Editing a nanobody against a RelE/ParE family toxin

The binder covers a surface made of beta strands, neighbouring helices and short loops, where hydrophobic side chains lie among charged ones. This surface belongs to a type II toxin-antitoxin system RelE/ParE family toxin from the TACK group of archaea.

Target sequence: MTYRILVHKNAVSFLRQLDSRLRDNIVEHLKQLEDFPRTRLDVVKIAGEENTFRLRVGKYRVLFRIYEEEKVIVIVKADLRSRIYK

Starting nanobody: EVQLQASGGGFVQPGGSLRLSCAASGATSNFVESGWFRQAPGKEREFVSAIQWVLDLFHYYADSVKGRFTISRDNSKNTVYLQMNSLRAEDTATYYCAWSKFPIDGAIFKYWGQGTQVTVSS

In silico complex, binder last:
């Protein structure tokens, strides 16, 4: 089964500020999450948070959460490595 | 409060087309995704299609409707549409629109319309 990707407006706002080439690369990585966990993406689970993960794309980090019953992955936040923490 | 009004259903012959509309009114800020679901008598409600309001990069369709149905939106009218082409008898169902809004706690789709009947028969 594949997941539907839903991008939070805060992550959308960040992505819109990037030049198109970098944005397209990040979006391509997000689309690969549709096949989670059968991906080759750089993903780690966040300790202490339920179904929450971090994806690395170059110098950028993407926080996402899985809603298994709905088969949806919500992209909660995207930012530079040092700023994803919020 | 948010209220959803779905419309555009009707009776159509196989091979025909219908266009469903779902208009949202009330507090529409923070909507992120709109979707269509359908339920035939005696069956579970099933996903049909979904579209995101802020990024036009993620459109989703159930396998059974790919190539025949097209979802679209008009942000100025807070309305989502479902263009249904090449309709078949198995598309007969009550069609429901649903919106999601952040923050998501519990169900992804929190707001639901009353539904509009689509009947495909000779």
């Amino acid at each position: 089964m594949t997941y539907r990707i839903l991008v939070h407006k805060n992550a959308v706002s960040f992505l819109r500020q990037l030049d198109s080439r970098l944005r397209d690369n990040i979006v391509e990585h997000l689309k690969q999450l549709e096949d989670f966990p059968r991906t080759r993406l750089d993903v780690v689970k966040i300790a202490g948070e339920e179904n929450t993960f971090r994806l690395r794309v170059g110098k950028y980090r993407v926080l996402f959460r899985i809603y298994e019953e709905e088969k949806v992955i919500v992209i909660v936040k995207a930012d530079l490595r040092s700023r994803i923490y919020k | 409060e948010v209220q959803l009004q779905a419309s555009g259903g009707g009776f159509v012959q196989p091979g025909g087309s219908l266009r469903l509309s779902c208009a949202a009114s009330g507090a529409t800020s923070n909507f992120v995704e709109s979707g269509w679901f359908r339920q035939a008598p005696g069956k579970e409600r099933e996903f049909v299609s979904a579209i995101q309001w802020v990024l036009d990069l993620f459109h989703y369709y159930a396998d059974s409707v790919k190539g025949r149905f097209t979802i679209s939106r008009d942000n100025s009218k807070n309305t989502v549409y479902l263009q249904m082409n090449s309709l078949r008898a198995e598309d007969t169902a009550t069609y429901y629109c649903a919106w999601s809004k952040f923050p998501i706690d519990g169900a992804i789709f929190k707001y639901w319309g009353q539904g509009t009947q689509v009947t495909v028969s000779s």

All structures and binding outcomes here are computer predictions, not measurements. Numbering runs sequentially along each chain, without an antibody scheme. Each candidate is made from the reference, the best design so far, and compared with it.

At the start, binder CDR1 meets target R4, L6 and K9. CDR2 covers target I5, V7, V12, V27 and K31, while CDR3 reaches target H8, Y67, E70 and V74. Binder Y60, in the framework, hydrogen bonds to target E34 and the I5 backbone.

What does G106S do in CDR3? The candidate ranks about the same, and the reference stays. Serine, like glycine, only grazes target E70. Nearby, binder F102 trades target V74 for K9, and binder I104 trades target Y67 for L6, apparently without net benefit.

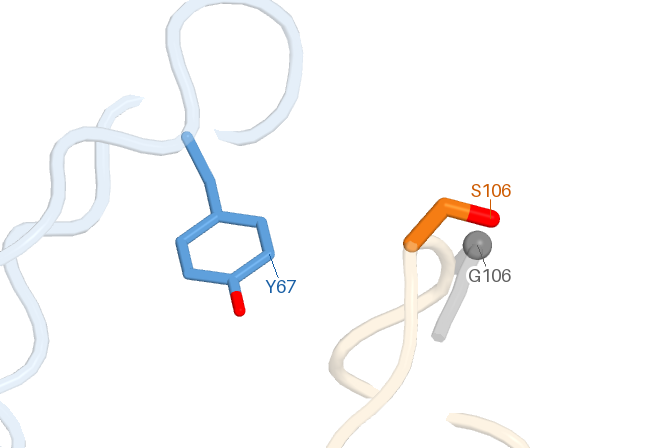
G106S is shown near target Y67, with the old side chain gray, the new one orange and target residues blue. Only one of the repeated predictions is pictured each time, with dashes for its possible hydrogen bonds; the text counts only contacts that most of the models share.

How does Q52L+V54G+F109Y fare? It is predicted to bind more weakly and is set aside. In the reference, CDR2 residues Q52 and V54 respectively hydrogen bond to the target V7 backbone and rest against target V12, while CDR3 residue F109 skims target R4. The candidate cannot be placed reliably, so its contacts offer no explanation.

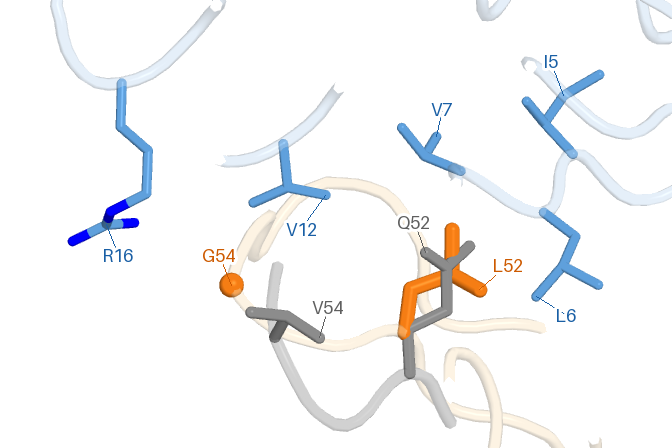
Q52L and V54G appear with target I5, L6, V7, V12 and R16.

What about Q52Y alone? It ranks lower and is dropped. Tyrosine may be too bulky for the spot where glutamine meets the target V7 backbone, but there is no dependable pose to confirm this.

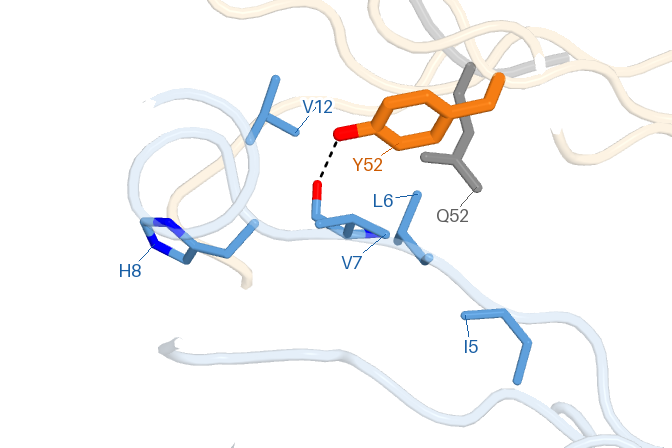
Q52Y is drawn beside target I5, L6, V7, H8 and V12.

What happens with V54M in CDR2? The modelled interface improves, and this becomes the reference. Valine packs against target V12, whereas methionine reaches both K9 and V12 on that target helix, and its backbone hydrogen bonds to target R16. The longer, flexible side chain probably covers the helix better.

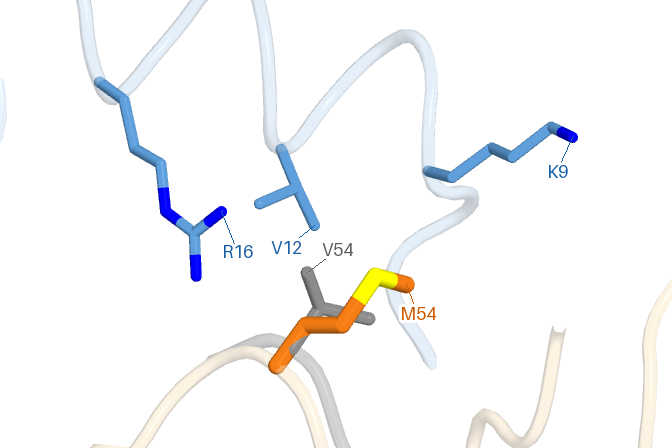
V54M is shown with target K9, V12 and R16.

How does E33A in CDR1 affect the design? It is predicted to impair binding greatly and is rejected. Binder E33 forms a salt bridge with target R4 and lies against target L6. Alanine has neither the charge nor the reach, and no reliable pose emerges, suggesting that glutamate anchors the binder on this strand.

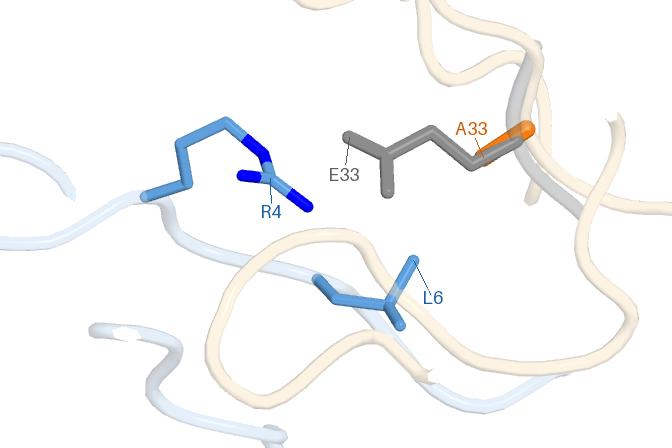
E33A is laid onto the earlier design's pose, beside target R4 and L6.

What does Q52D change? Predicted binding is about level, so the reference stands. Binder Q52 here hydrogen bonds to the backbone of target I5 and V7 and packs against L6, while the shorter aspartate only brushes I5. Binder F47 also leaves target R4. New packing of binder F58 against target L30, and binder I108 against target V72, may compensate.

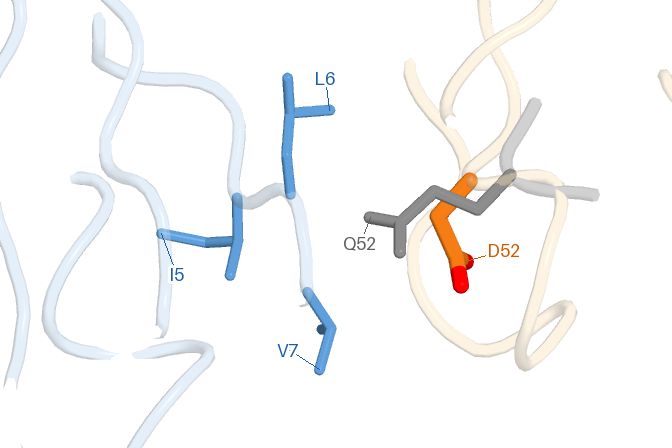
Q52D appears alongside target I5, L6 and V7.

Where does E33A+S100D rank? It ranks lower and is not kept. Binder S100, in CDR3, has no lasting target contact, and the candidate's pose is uncertain. An acid at position 100 apparently cannot replace the one that pairs with target R4.

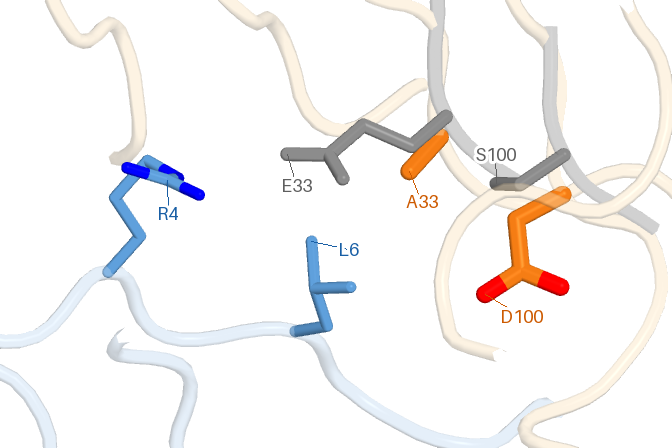
E33A+S100D is shown with target R4 and L6.

What comes of A50M+F58M+A107K? It is predicted to bind much more weakly and is discarded. Binder A50 in CDR2 and A107 in CDR3 only skim target R4 and E70, respectively, but CDR2 residue F58 sits among target I5, V7, V27 and K31. Losing that ring is a plausible cause, though three edits and no trustworthy pose leave the blame open.

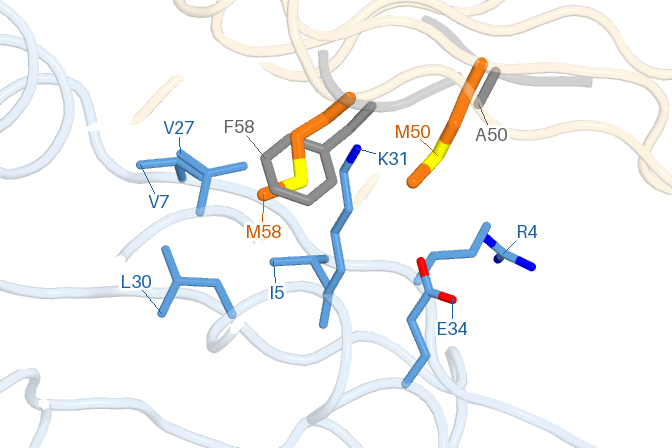
F58M and A50M appear with target R4, I5, V7, V27, L30, K31 and E34.

And F58L by itself? The modelled interface deteriorates, so phenylalanine stays. Leucine keeps target K31 but loses I5, V7 and V27. Binder Q52 also loses its hold on target I5 and L6, as does binder M54 on target K9. The broad aromatic ring seems better able to span the gap between strand and helix.

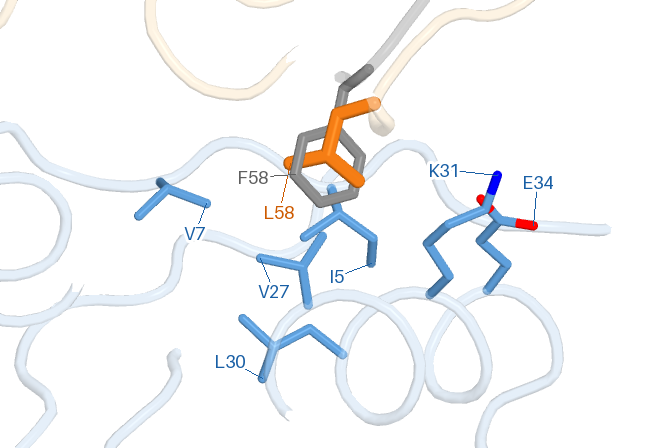
F58L is drawn among target I5, V7, V27, L30, K31 and E34.

What is the effect of E33F+M54D? The pair is predicted to impair binding and is dropped. Binder F33 still touches target L6 but cannot form the salt bridge to R4. Binder D54 keeps the backbone bond to target R16 but gives up packing against K9 and V12. Either loss could matter, and shifted contacts elsewhere apparently do not make up for them.

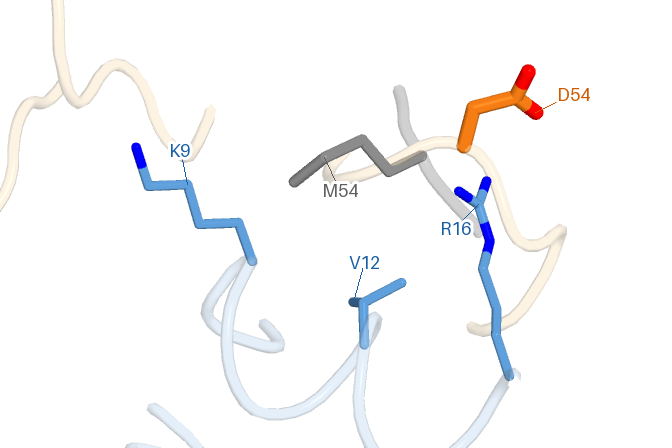
M54D is shown beside target K9, V12 and R16.

How does G106R compare? It ranks about the same, leaving the reference unchanged. Arginine could in principle pair with an acid, yet it only grazes target Y67, E69 and E70, while binder I104 loses target Y67. Nearby opposite charges do not guarantee a salt bridge.

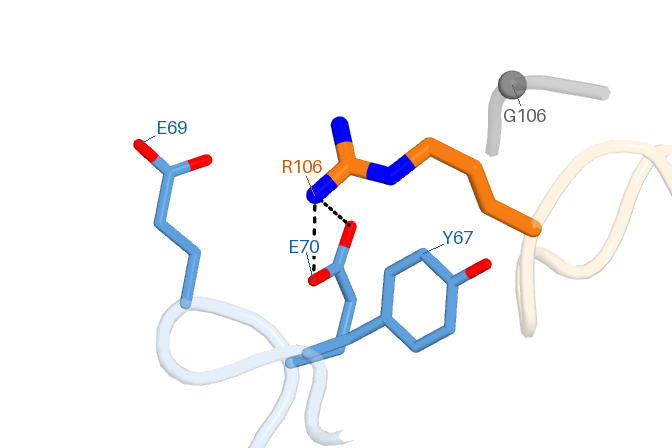
G106R appears with target Y67, E69 and E70, with the old binder laid onto the new pose.

What follows from V32L+Q52D+F102G, one edit in each CDR? It is predicted to bind much more tightly, and all three edits enter the reference. Curiously, each edited position loosens its contacts: binder L32 only brushes target L6, V7 and H8, binder D52 lacks glutamine's backbone bonds, and binder G102 gives up target H8 and K9.

The gains lie elsewhere, with binder P103 settling against target Y67 and E70, and binder F58 against target L30. Removing the ring at position 102 may let CDR3 rearrange. Q52D alone changes little in rank, but no single edit can be credited.

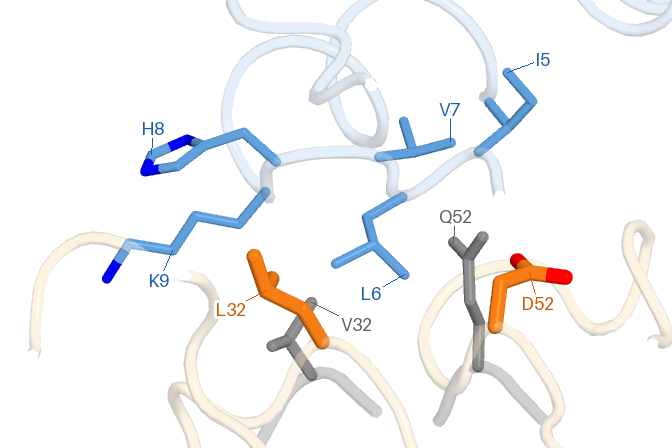
Q52D and V32L are shown with target I5, L6, V7, H8 and K9.

What does F31P do in CDR1? It ranks lower and is left behind. Neither side chain touches the target consistently, but neighbouring binder N30 loses its hydrogen bond to target K9. Proline restricts the backbone and may shift the loop.

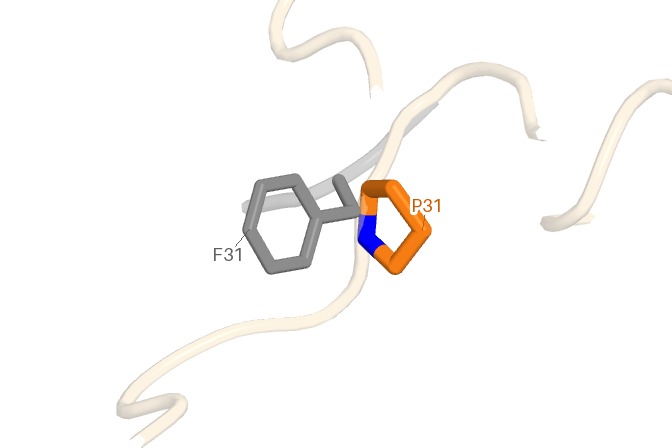
F31P is shown with no target residue close enough to draw.

How does S100D+P103F+I108N fare in CDR3? The modelled interface deteriorates sharply, and the reference holds. Binder F103 keeps proline's contacts with target Y67, E70 and V74 and adds V72, while binder N108 keeps target E70 but loses V72. Binder D100 finds no steady partner. These modest changes do not explain so large a drop.

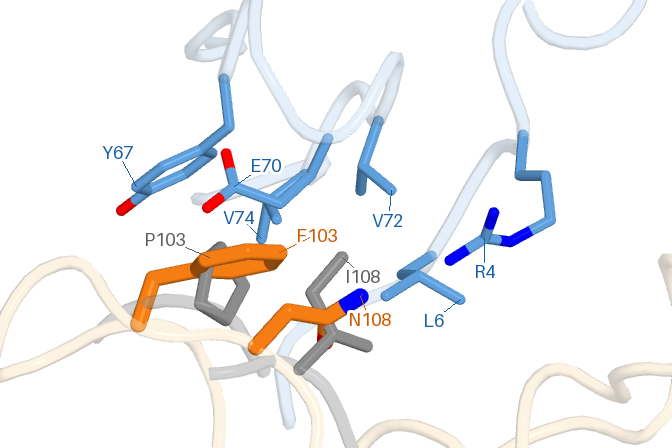
P103F and I108N appear with target R4, L6, Y67, E70, V72 and V74.

What does E33A do in the present reference? It is again predicted to bind far more weakly, and glutamate stays. The edit removes the side chain that meets target R4 and L6, leaving no dependable pose. The remodelled binder seems just as reliant on this anchor.

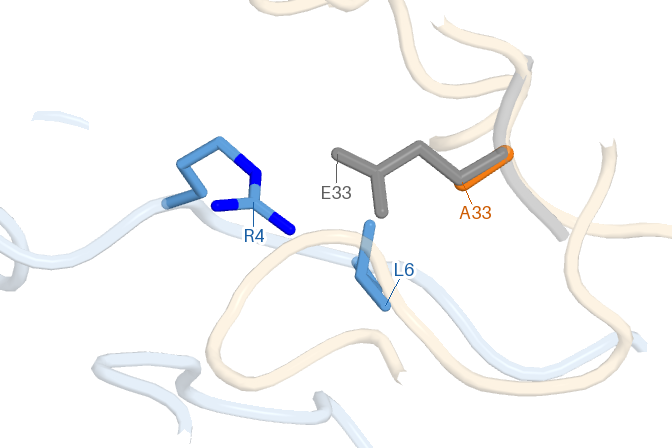
E33A is overlaid on the earlier design's pose, with target R4 and L6.

What happens with P103G+F109A in CDR3? The candidate ranks higher and becomes the reference. Binder G103 exchanges proline's packing for a backbone hydrogen bond to target Y67, and binder A109 has no steady contact where phenylalanine skimmed target R4. Binder N30, L32 and F47 gain packing against target K9, V74 and R4, respectively. A slimmer CDR3 may let these residues settle closer, though the two edits cannot be separated.

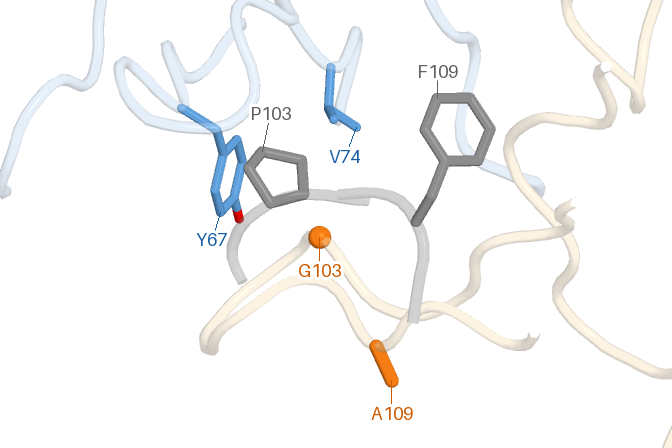
P103G+F109A appears with target Y67 and V74, with the old binder laid onto the new pose.

Where does L32F+L55F leave the design? It ranks far lower and is rejected. Binder F32 touches the same target residues as leucine. In CDR2, F55 adds target L15, R16 and R23 to V7 and V12. However, binder M54 loses target V12, binder G103 loses its bond to target Y67, and binder K110 approaches the likewise positive target R4. The added bulk may push the binder out of position.

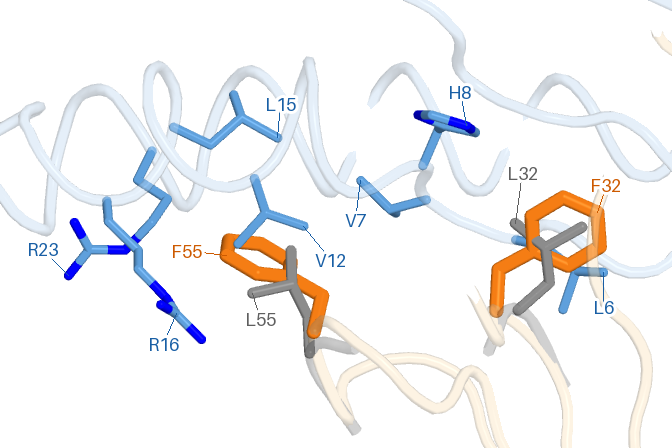
L55F and L32F are drawn with target L6, V7, H8, V12, L15, R16 and R23.

What about L57Y+D105E? It is predicted to impair binding and is not carried forward. In CDR2, Y57 keeps target V27 and adds hydrogen bonds to target R23 and D24. In CDR3, E105 only skims target R65 and Y67, as aspartate does. Binder L32 loses target V74 and binder K110 nears target R4, costs that may outweigh the new bonds.

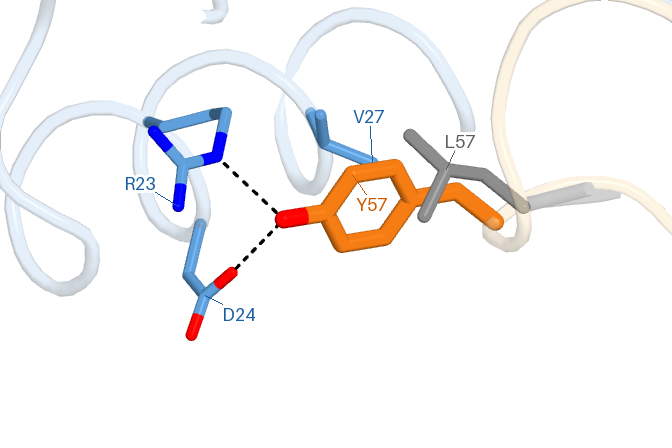
L57Y is shown beside target R23, D24 and V27.

What does L55T bring to CDR2? It is predicted to improve binding and becomes the reference. Threonine keeps leucine's contact with target V7 but gives up V12, while binder D52 gains packing against target V7 and a hydrogen bond to its backbone. The smaller side chain plausibly lets the loop approach the strand.

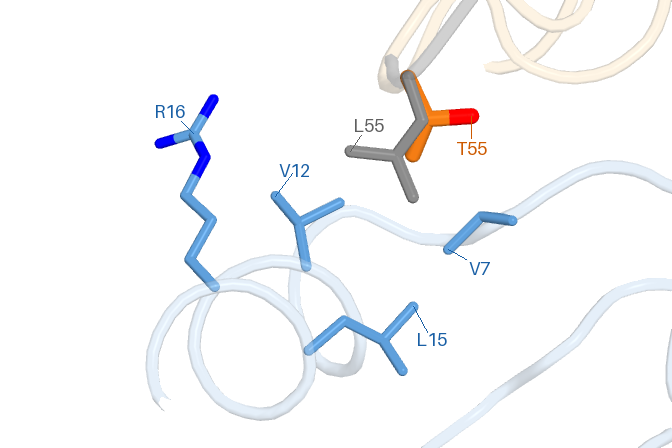
L55T appears with target V7, V12, L15 and R16.

The best design overall carries V32L+Q52D+V54M+L55T+F102G+P103G+F109A. It ranks far higher than the start, and its interface is predicted with confidence.

Final nanobody: EVQLQASGGGFVQPGGSLRLSCAASGATSNFLESGWFRQAPGKEREFVSAIDWMTDLFHYYADSVKGRFTISRDNSKNTVYLQMNSLRAEDTATYYCAWSKGGIDGAIAKYWGQGTQVTVSS

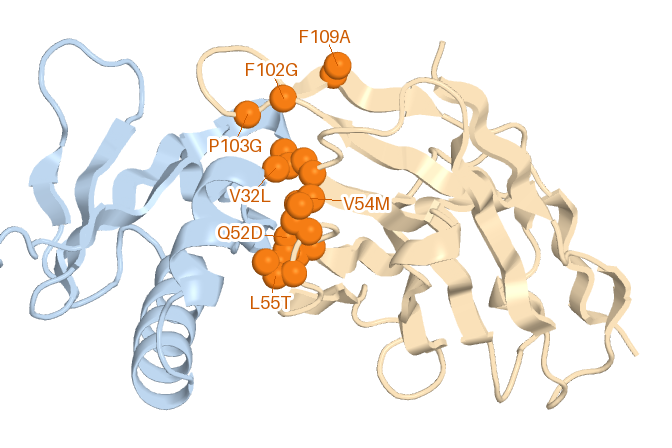
The whole final complex has the target in pale blue and the binder in pale orange, with side chains that differ from the start as orange spheres.

What, then, does this target want from a binder? The predictions favor glutamate at binder position 33, paired with target R4, and phenylalanine at binder position 58, spanning target I5, V7, V27 and K31. They also favor binder M54, long and flexible against target K9 and V12, beside a small T55. Binder D52 and Y60 hydrogen bond to the target strand's backbone, though Y60 is never varied. Binder N30 bonds to target K9, and binder L32 covers target L6, H8 and V74.

In CDR3, the predictions favor small residues at 102, 103 and 109, on evidence from combined edits only. In that loop, the backbones of binder I104 and G106 bond to target R65 and Y67, respectively. On the binder, the predictions argue against removing the acid at 33 or the ring at 58, placing proline at 31 or tyrosine at 52, and putting phenylalanine at both 32 and 55. Extra contacts from a larger side chain seem worth little here when they unsettle the rest of the interface.